The target was the P/Homo B domain of rat proprotein convertase subtilisin/kexin type 5.

Target sequence: TVPQQHVCVESTDRQIKTIRPNSAVRSIYKASGCSDNPNHHVNYLEHVVVRITITHPRRGDLAIYLTSPSGTRSQLLANRLFDHSMEGFKNWEFMTIHCWGERAAGDWVLEVYDTPSQLRNFKTPGKLKEWSLVLYGTSVQ

Starting nanobody (VHH), numbered sequentially along the chain: QLQLVESGGGLVQAGGSMRLSCAASRNIDDYAVGWHRQAPGKQRELVAKIYDGDTTYADSVKGRFTISRDNTKNTVYLQMNSLKVEDTAVYYCAAIKYFEPGPYWGQGTQVTVSS

Structure prediction before any mutation:
Amino acid sequence: TVPQQHVCVESTDRQIKTIRPNSAVRSIYKASGCSDNPNHHVNYLEHVVVRITITHPRRGDLAIYLTSPSGTRSQLLANRLFDHSMEGFKNWEFMTIHCWGERAAGDWVLEVYDTPSQLRNFKTPGKLKEWSLVLYGTSVQ
Amino acid sequence: QLQLVESGGGLVQAGGSMRLSCAASRNIDDYAVGWHRQAPGKQRELVAKIYDGDTTYADSVKGRFTISRDNTKNTVYLQMNSLKVEDTAVYYCAAIKYFEPGPYWGQGTQVTVSS
């Protein structure tokens, strides 16, 4: 029989981190997979959504990676030379299926890289304001 | 609705080889595809997955099993070499795609490895 699918929302602390040019920020969240709530408990992943809020002077200069507790690193966003937006990301959703079949609980690592292009007008730093995980999966494999 | 059909299972002696096929009812280029197995009395486990050219294997099968994809035939393969009695299980194909309900599961194919 196919196991029942659950959704677990895990919000990180609102610890704002400065994103400096030519550097990266790393934010770590220890997820339980909602282990204290049987109706939402995700032990084994199907897919993962990351909701991210970032302010930044040039959105295309950003690249974003997510590393699962098992060490699987997913590129959520690549640099884009012609994305000149100054609007950043406001609770923007990024999705990966690279972690399918892995355990949900443990340390999730978000990395945001700022690589200024030749088209960047201002080198002011950005900010990683918050992120959260939406874990989709099952309590049994 | 995506349909997956496994084939290629059967009886094989330890040390032998076998290739499983997972035929999809439509194009699966955008899907992650995995092979799972379930031995009697044990939980189902992921043994191999392939997505966008990246492959991942369970430690118990690394170096012996190879997952591959032929997009012209909508088919994913599991090449199983140096088979052990412990590899005896029902093998299931499963597929998942961004922004669709899933995973989709096949009905399985039995692999029996005799000593």

All structures and effects described here were predicted rather than measured, and real binding may differ.

## Variant 1: position 98

Carrying Y to L at position 98, the binder was predicted to bind better than the starting design, which had no reliable placement on the target. The CDR3 leucine lay against target H47, M95 and I97, a largely nonpolar patch that plausibly suited a compact aliphatic side chain. This variant became the working design.

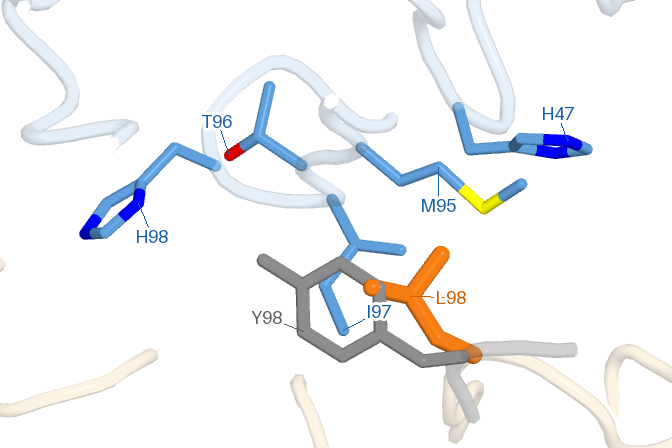
Y to L at position 98, with the old side chain gray, the new one orange, and target H47, M95, T96, I97 and H98 blue. Each close-up shows one of several predicted models, with close polar atoms joined by dashes; the discussion ignores those that don't recur across predictions.

## Variant 2: positions 49 and 95

Once K to T at position 49 and A to Y at position 95 were introduced, predicted binding became weaker, and both were discarded. In CDR2, K49 had hydrogen-bonded to the backbone of target H98 and W100 and formed a salt bridge with target E102; binder A95 had only grazed W100. The variant could not be placed reliably, and either lost reach at 49 or added bulk at 95 could have been responsible.

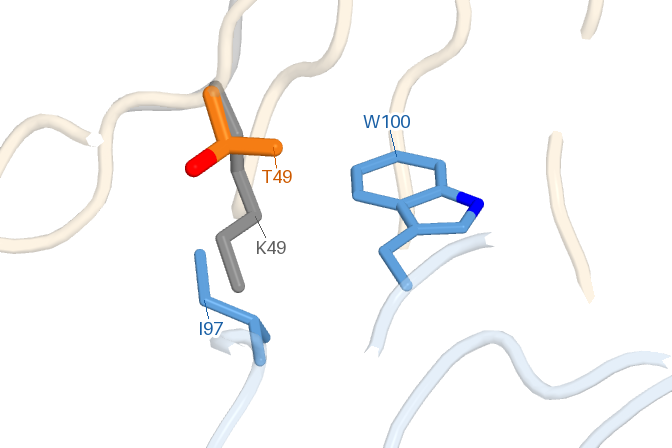
K to T at position 49 with target I97 and W100, the old binder superimposed on the new pose.

## Variant 3: position 103

P to T at position 103 left the binder much stronger in the prediction and was retained. The CDR3 proline had only brushed target E46 and W100, whereas threonine, which has the hydrogen-bond donors proline lacks, bonded to E46. Binder I96 also gained contact with target H47 and I97. These gains apparently outweighed losses that included the salt bridge from binder K49.

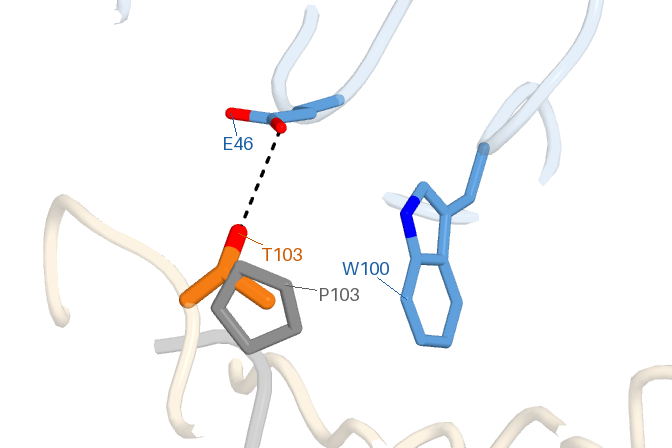
P to T at position 103 with target E46 and W100.

## Variant 4: positions 97 and 101

K to T at position 97 with P to L at position 101 yielded a binder expected to grip more firmly than the working design, and both were kept. Binder residue 97 preserved its backbone hydrogen bond to target H47. Leucine settled against target H47 and Y136, where proline had scarcely reached H47. Covering these rings may have helped, although this variant did not separate the substitutions.

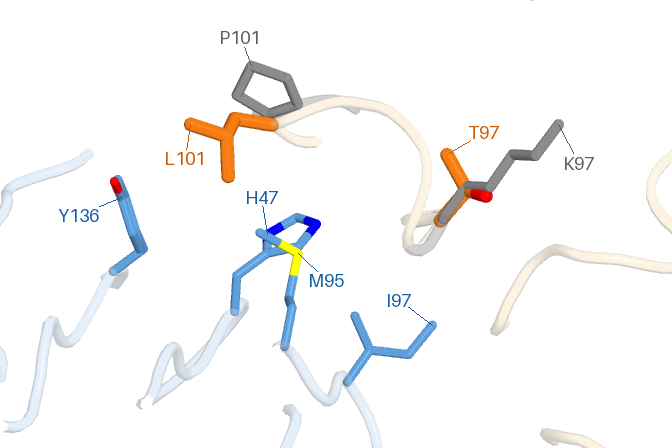
K to T at position 97 and P to L at position 101 with target H47, M95, I97 and Y136.

## Variant 5: positions 34 and 51

Carrying G to L at position 34 and Y to H at position 51, the binder was predicted to bind far worse, and neither was kept. G34 in CDR1 had skimmed target W100, and Y51 in CDR2 had rested on target I97 and H98. No dependable pose remained, possibly because of crowding by leucine, loss of tyrosine packing, or both.

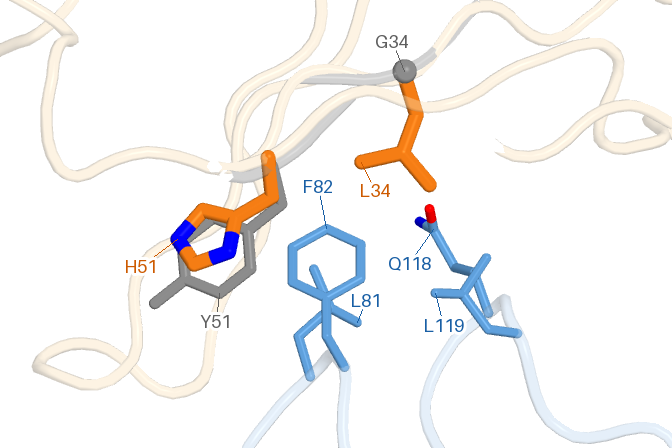
G to L at position 34 and Y to H at position 51 with target L81, F82, Q118 and L119, the old binder superimposed on the new pose.

## Variant 6: position 97

Once T to H at position 97 was introduced, modelled binding was neither tighter nor weaker, so threonine stayed. The backbone hydrogen bond to target H47 persisted, while contacts elsewhere were both gained and lost. Lysine, threonine and histidine all supported this bond, suggesting that the position acted mainly through its backbone.

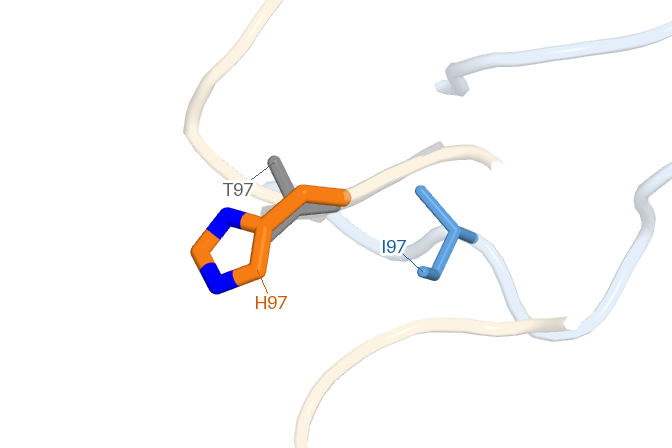
T to H at position 97 with target I97.

## Variant 7: position 101

L to W at position 101 left an equally good predicted binder and was not adopted. Tryptophan kept leucine's contacts with target H47 and Y136 and also reached target M95. Leucine apparently already covered the useful part of this surface.

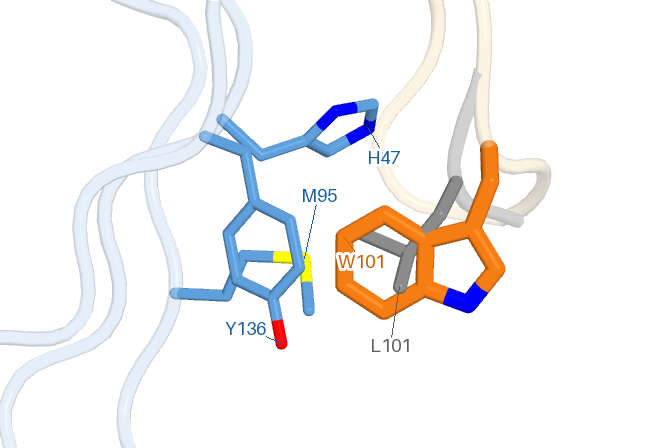
L to W at position 101 with target H47, M95 and Y136.

## Variant 8: position 51

Y to T at position 51 yielded a binder computed to hold the target less firmly, and tyrosine was retained. Its ring had lain against target I97 and H98, whereas threonine made no lasting contact, probably because it was too short to span the gap.

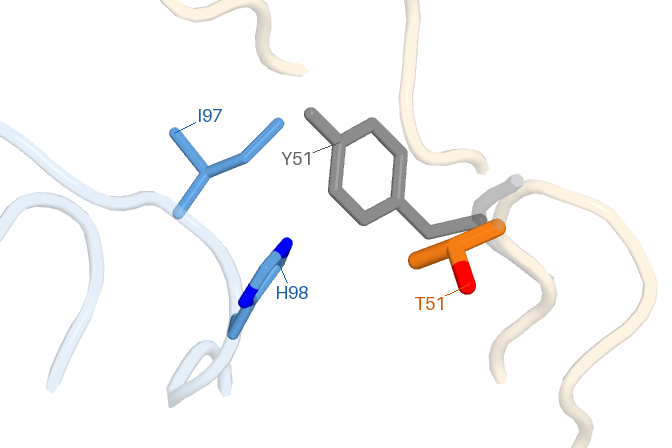
Y to T at position 51 with target I97 and H98.

## Variant 9: positions 33 and 49

Carrying V to M at position 33 and K to R at position 49, the binder was expected to bind worse, and both were dropped. Methionine, like valine, only grazed target W100. Arginine preserved lysine's contacts and added a salt bridge to target E102, while binder L46 lost its backbone hydrogen bond to target Q141. These mixed changes did not clearly explain the decline.

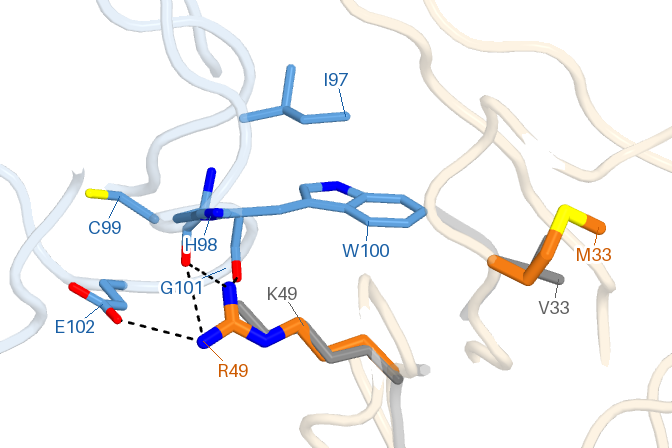
V to M at position 33 and K to R at position 49 with target residues I97 through E102.

## Variant 10: position 96

Once I to A at position 96 was introduced, predicted binding became tighter, and alanine entered the working design. Isoleucine had contacted target E46, H47, I97 and W100; alanine kept only W100. However, binder T103 gained a hydrogen bond to W100, and framework H36 and L46 met target Q141 and G101, respectively. The smaller side chain may have let the surrounding surfaces fit more closely.

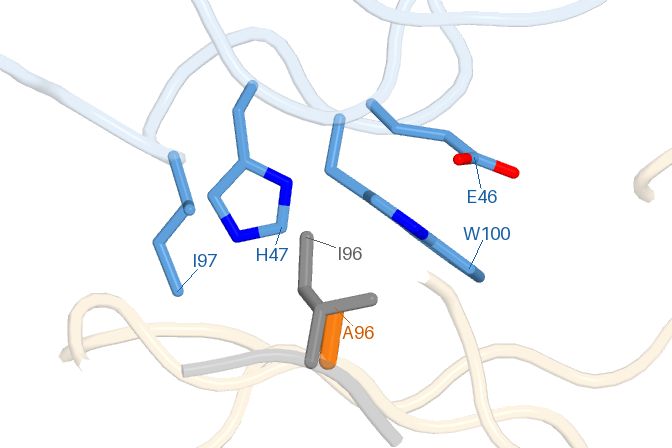
I to A at position 96 with target E46, H47, I97 and W100.

## Variant 11: position 101

L to P at position 101 left the binder far weaker in the model and was rejected. Packing against target H47 and Y136 gave way to a marginal contact with target Q5, and framework R44 and L46 lost hydrogen bonds. This isolated reversal supported a substantial role for leucine, although proline may also have distorted the loop.

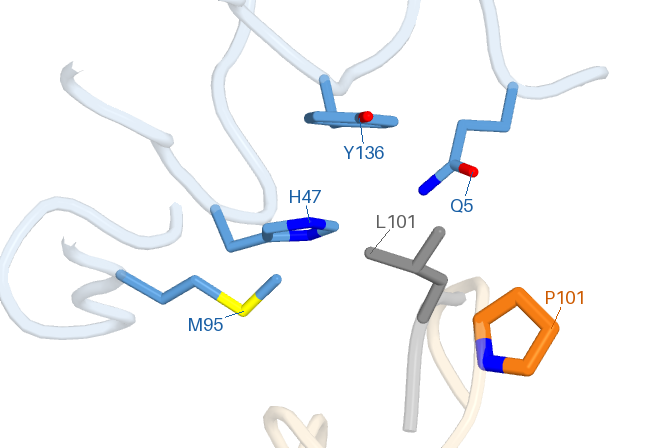
L to P at position 101 with target Q5, H47, M95 and Y136.

## Variant 12: positions 53 and 99

G to T at position 53 with F to Y at position 99 yielded a binder predicted to grip about as firmly, and neither was carried forward. Neither position engaged the target consistently before or after, which probably explained the tolerance.

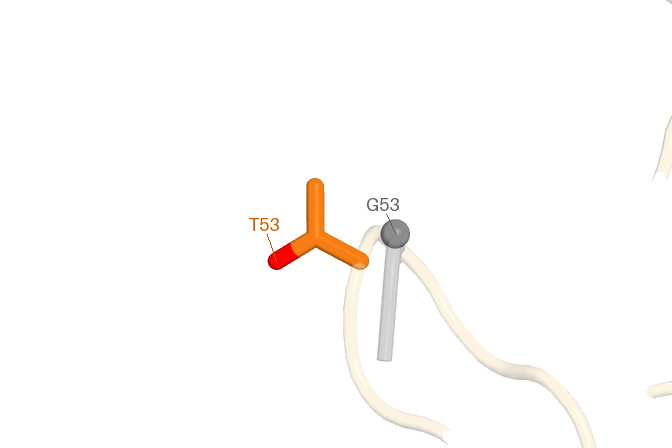
G to T at position 53, with no target residue near enough to be drawn.

## Variant 13: position 51

Carrying Y to S at position 51, the binder was modelled to bind far worse and was discarded. Tyrosine had covered target I97 and H98, and with serine the binder's placement became uncertain. As with threonine, a small hydroxyl-bearing side chain seemed unable to replace the ring.

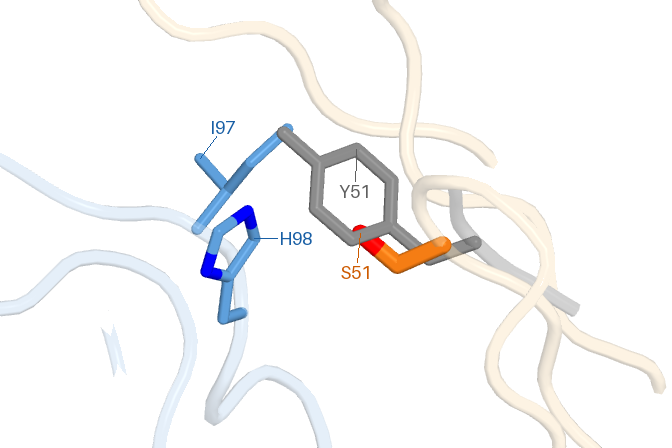
Y to S at position 51 with target I97 and H98.

## Variant 14: position 103

Once T to P at position 103 was introduced, computed binding became much weaker, so threonine remained. It had hydrogen-bonded to target E46 and W100 and rested against the latter. Proline gave no trustworthy pose, consistent with its inability to donate hydrogen bonds and its constrained backbone.

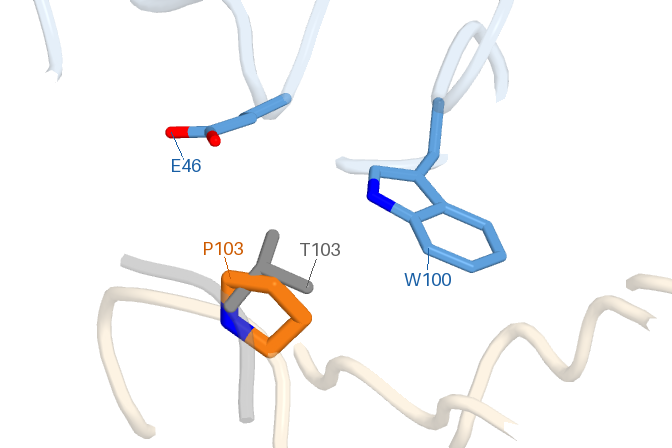
T to P at position 103 with target E46 and W100.

## Variant 15: position 98

L to Y at position 98 left a weaker predicted binder and was not kept. In the working design, leucine contacted target M95 and T96. Tyrosine retained only M95, and binder R44 lost its hydrogen bond to the backbone of target T1. The larger, more polar ring again appeared to fit less well.

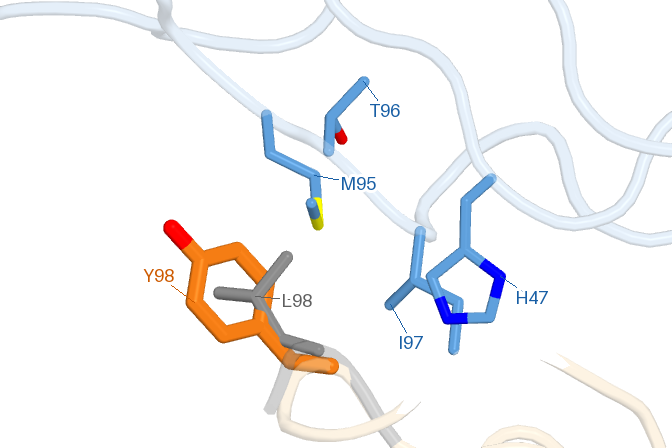
L to Y at position 98 with target H47, M95, T96 and I97.

## Variant 16: position 96

A to L at position 96 yielded a binder expected to grip slightly less firmly, and alanine stayed. Leucine extended contact from target W100 to E46, H47 and I97, but binder H36, L46 and T103 lost the interactions gained with alanine. As with isoleucine, local bulk seemed to compromise the fit elsewhere.

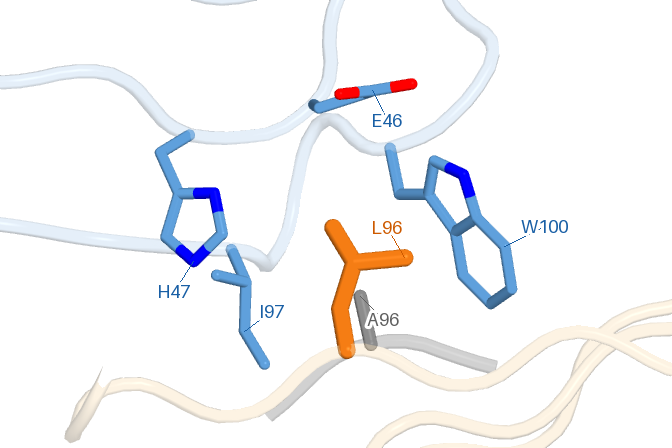
A to L at position 96 with target E46, H47, I97 and W100.

## Variant 17: position 102

Carrying G to H at position 102, the binder was predicted to bind far worse and was set aside. Glycine had lightly touched target Q5, E46 and H47. Histidine made no persistent contact, binder T97 lost its backbone bond to H47, and framework R44 disengaged from target T1 and Q141. CDR3 may have depended on glycine's small size or flexibility here.

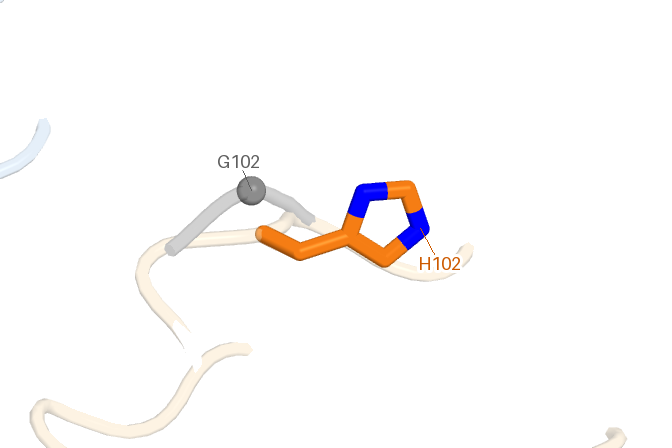
G to H at position 102, the old binder superimposed on the new pose, with no target residue near enough to be drawn.

## Variant 18: positions 52 and 103

Once D to T at position 52 and T to F at position 103 were introduced, modelled binding became far weaker, and both were rejected. The variant had no reliable pose. Binder D52 had only brushed target H98, whereas binder T103 had hydrogen-bonded to target E46 and W100. The bulky, nonpolar phenylalanine was therefore the likelier cause, though it was not tested alone.

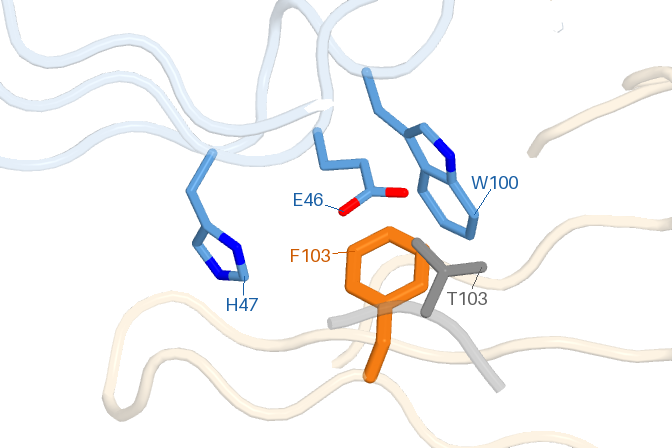
T to F at position 103 with target E46, H47 and W100.

## Variant 19: position 52

D to G at position 52 left the binder about equally good in the prediction, and aspartate was retained. Its faint contact with target H98 disappeared, suggesting that the carboxylate had contributed little.

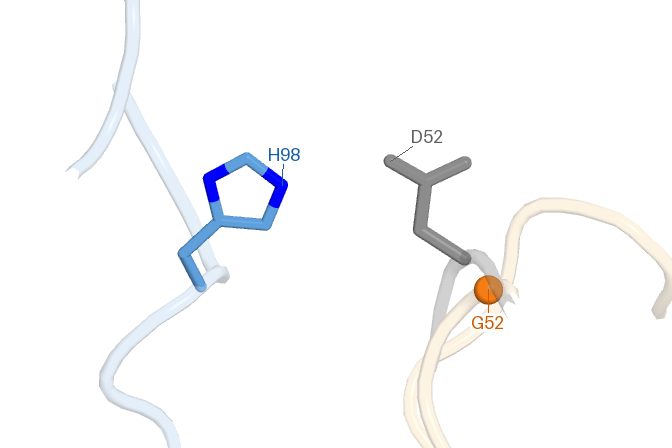
D to G at position 52 with target H98.

## Final design and target preferences

The best design was variant 10, which had a confidently modelled interface and was predicted to bind far better than the starting nanobody. It carried I to A at position 96, K to T at 97, Y to L at 98, P to L at 101 and P to T at 103, all in CDR3.

Final sequence: QLQLVESGGGLVQAGGSMRLSCAASRNIDDYAVGWHRQAPGKQRELVAKIYDGDTTYADSVKGRFTISRDNTKNTVYLQMNSLKVEDTAVYYCAAATLFELGTYWGQGTQVTVSS

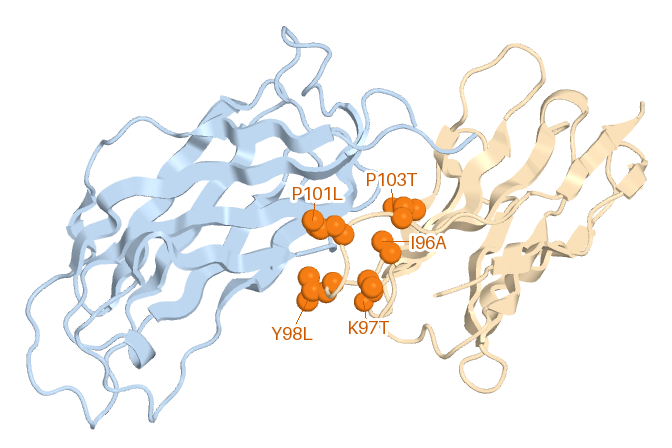
The final complex, with the target pale blue, the binder pale orange and side chains differing from the start shown as orange spheres.

The predictions favored a binder that surrounded target W100 and covered the neighboring surface around H47, M95 and I97. In CDR3, this meant small alanine at 96 against target W100, leucine at 98 against target M95 and T96, and leucine or tryptophan at 101 against target H47 and Y136. Glycine was preferred at 102, as was threonine at 103, which hydrogen-bonded to target E46 and W100. Binder residues 97 and 100 held target H47 through backbone hydrogen bonds.

In CDR2, the predictions favored tyrosine at 51 against target I97 and H98. Lysine at 49 bonded to the target backbone, and both variants that replaced it fared worse, though each carried another substitution. Framework H36, R44, L46 and W105 extended the interface to the ends of the target chain, while binder positions 52, 53, 97 and 99 tolerated some change. The predictions argued against proline at 101 or 103, small polar residues at 51, tyrosine at 98, histidine at 102 and, more mildly, larger aliphatic side chains at 96.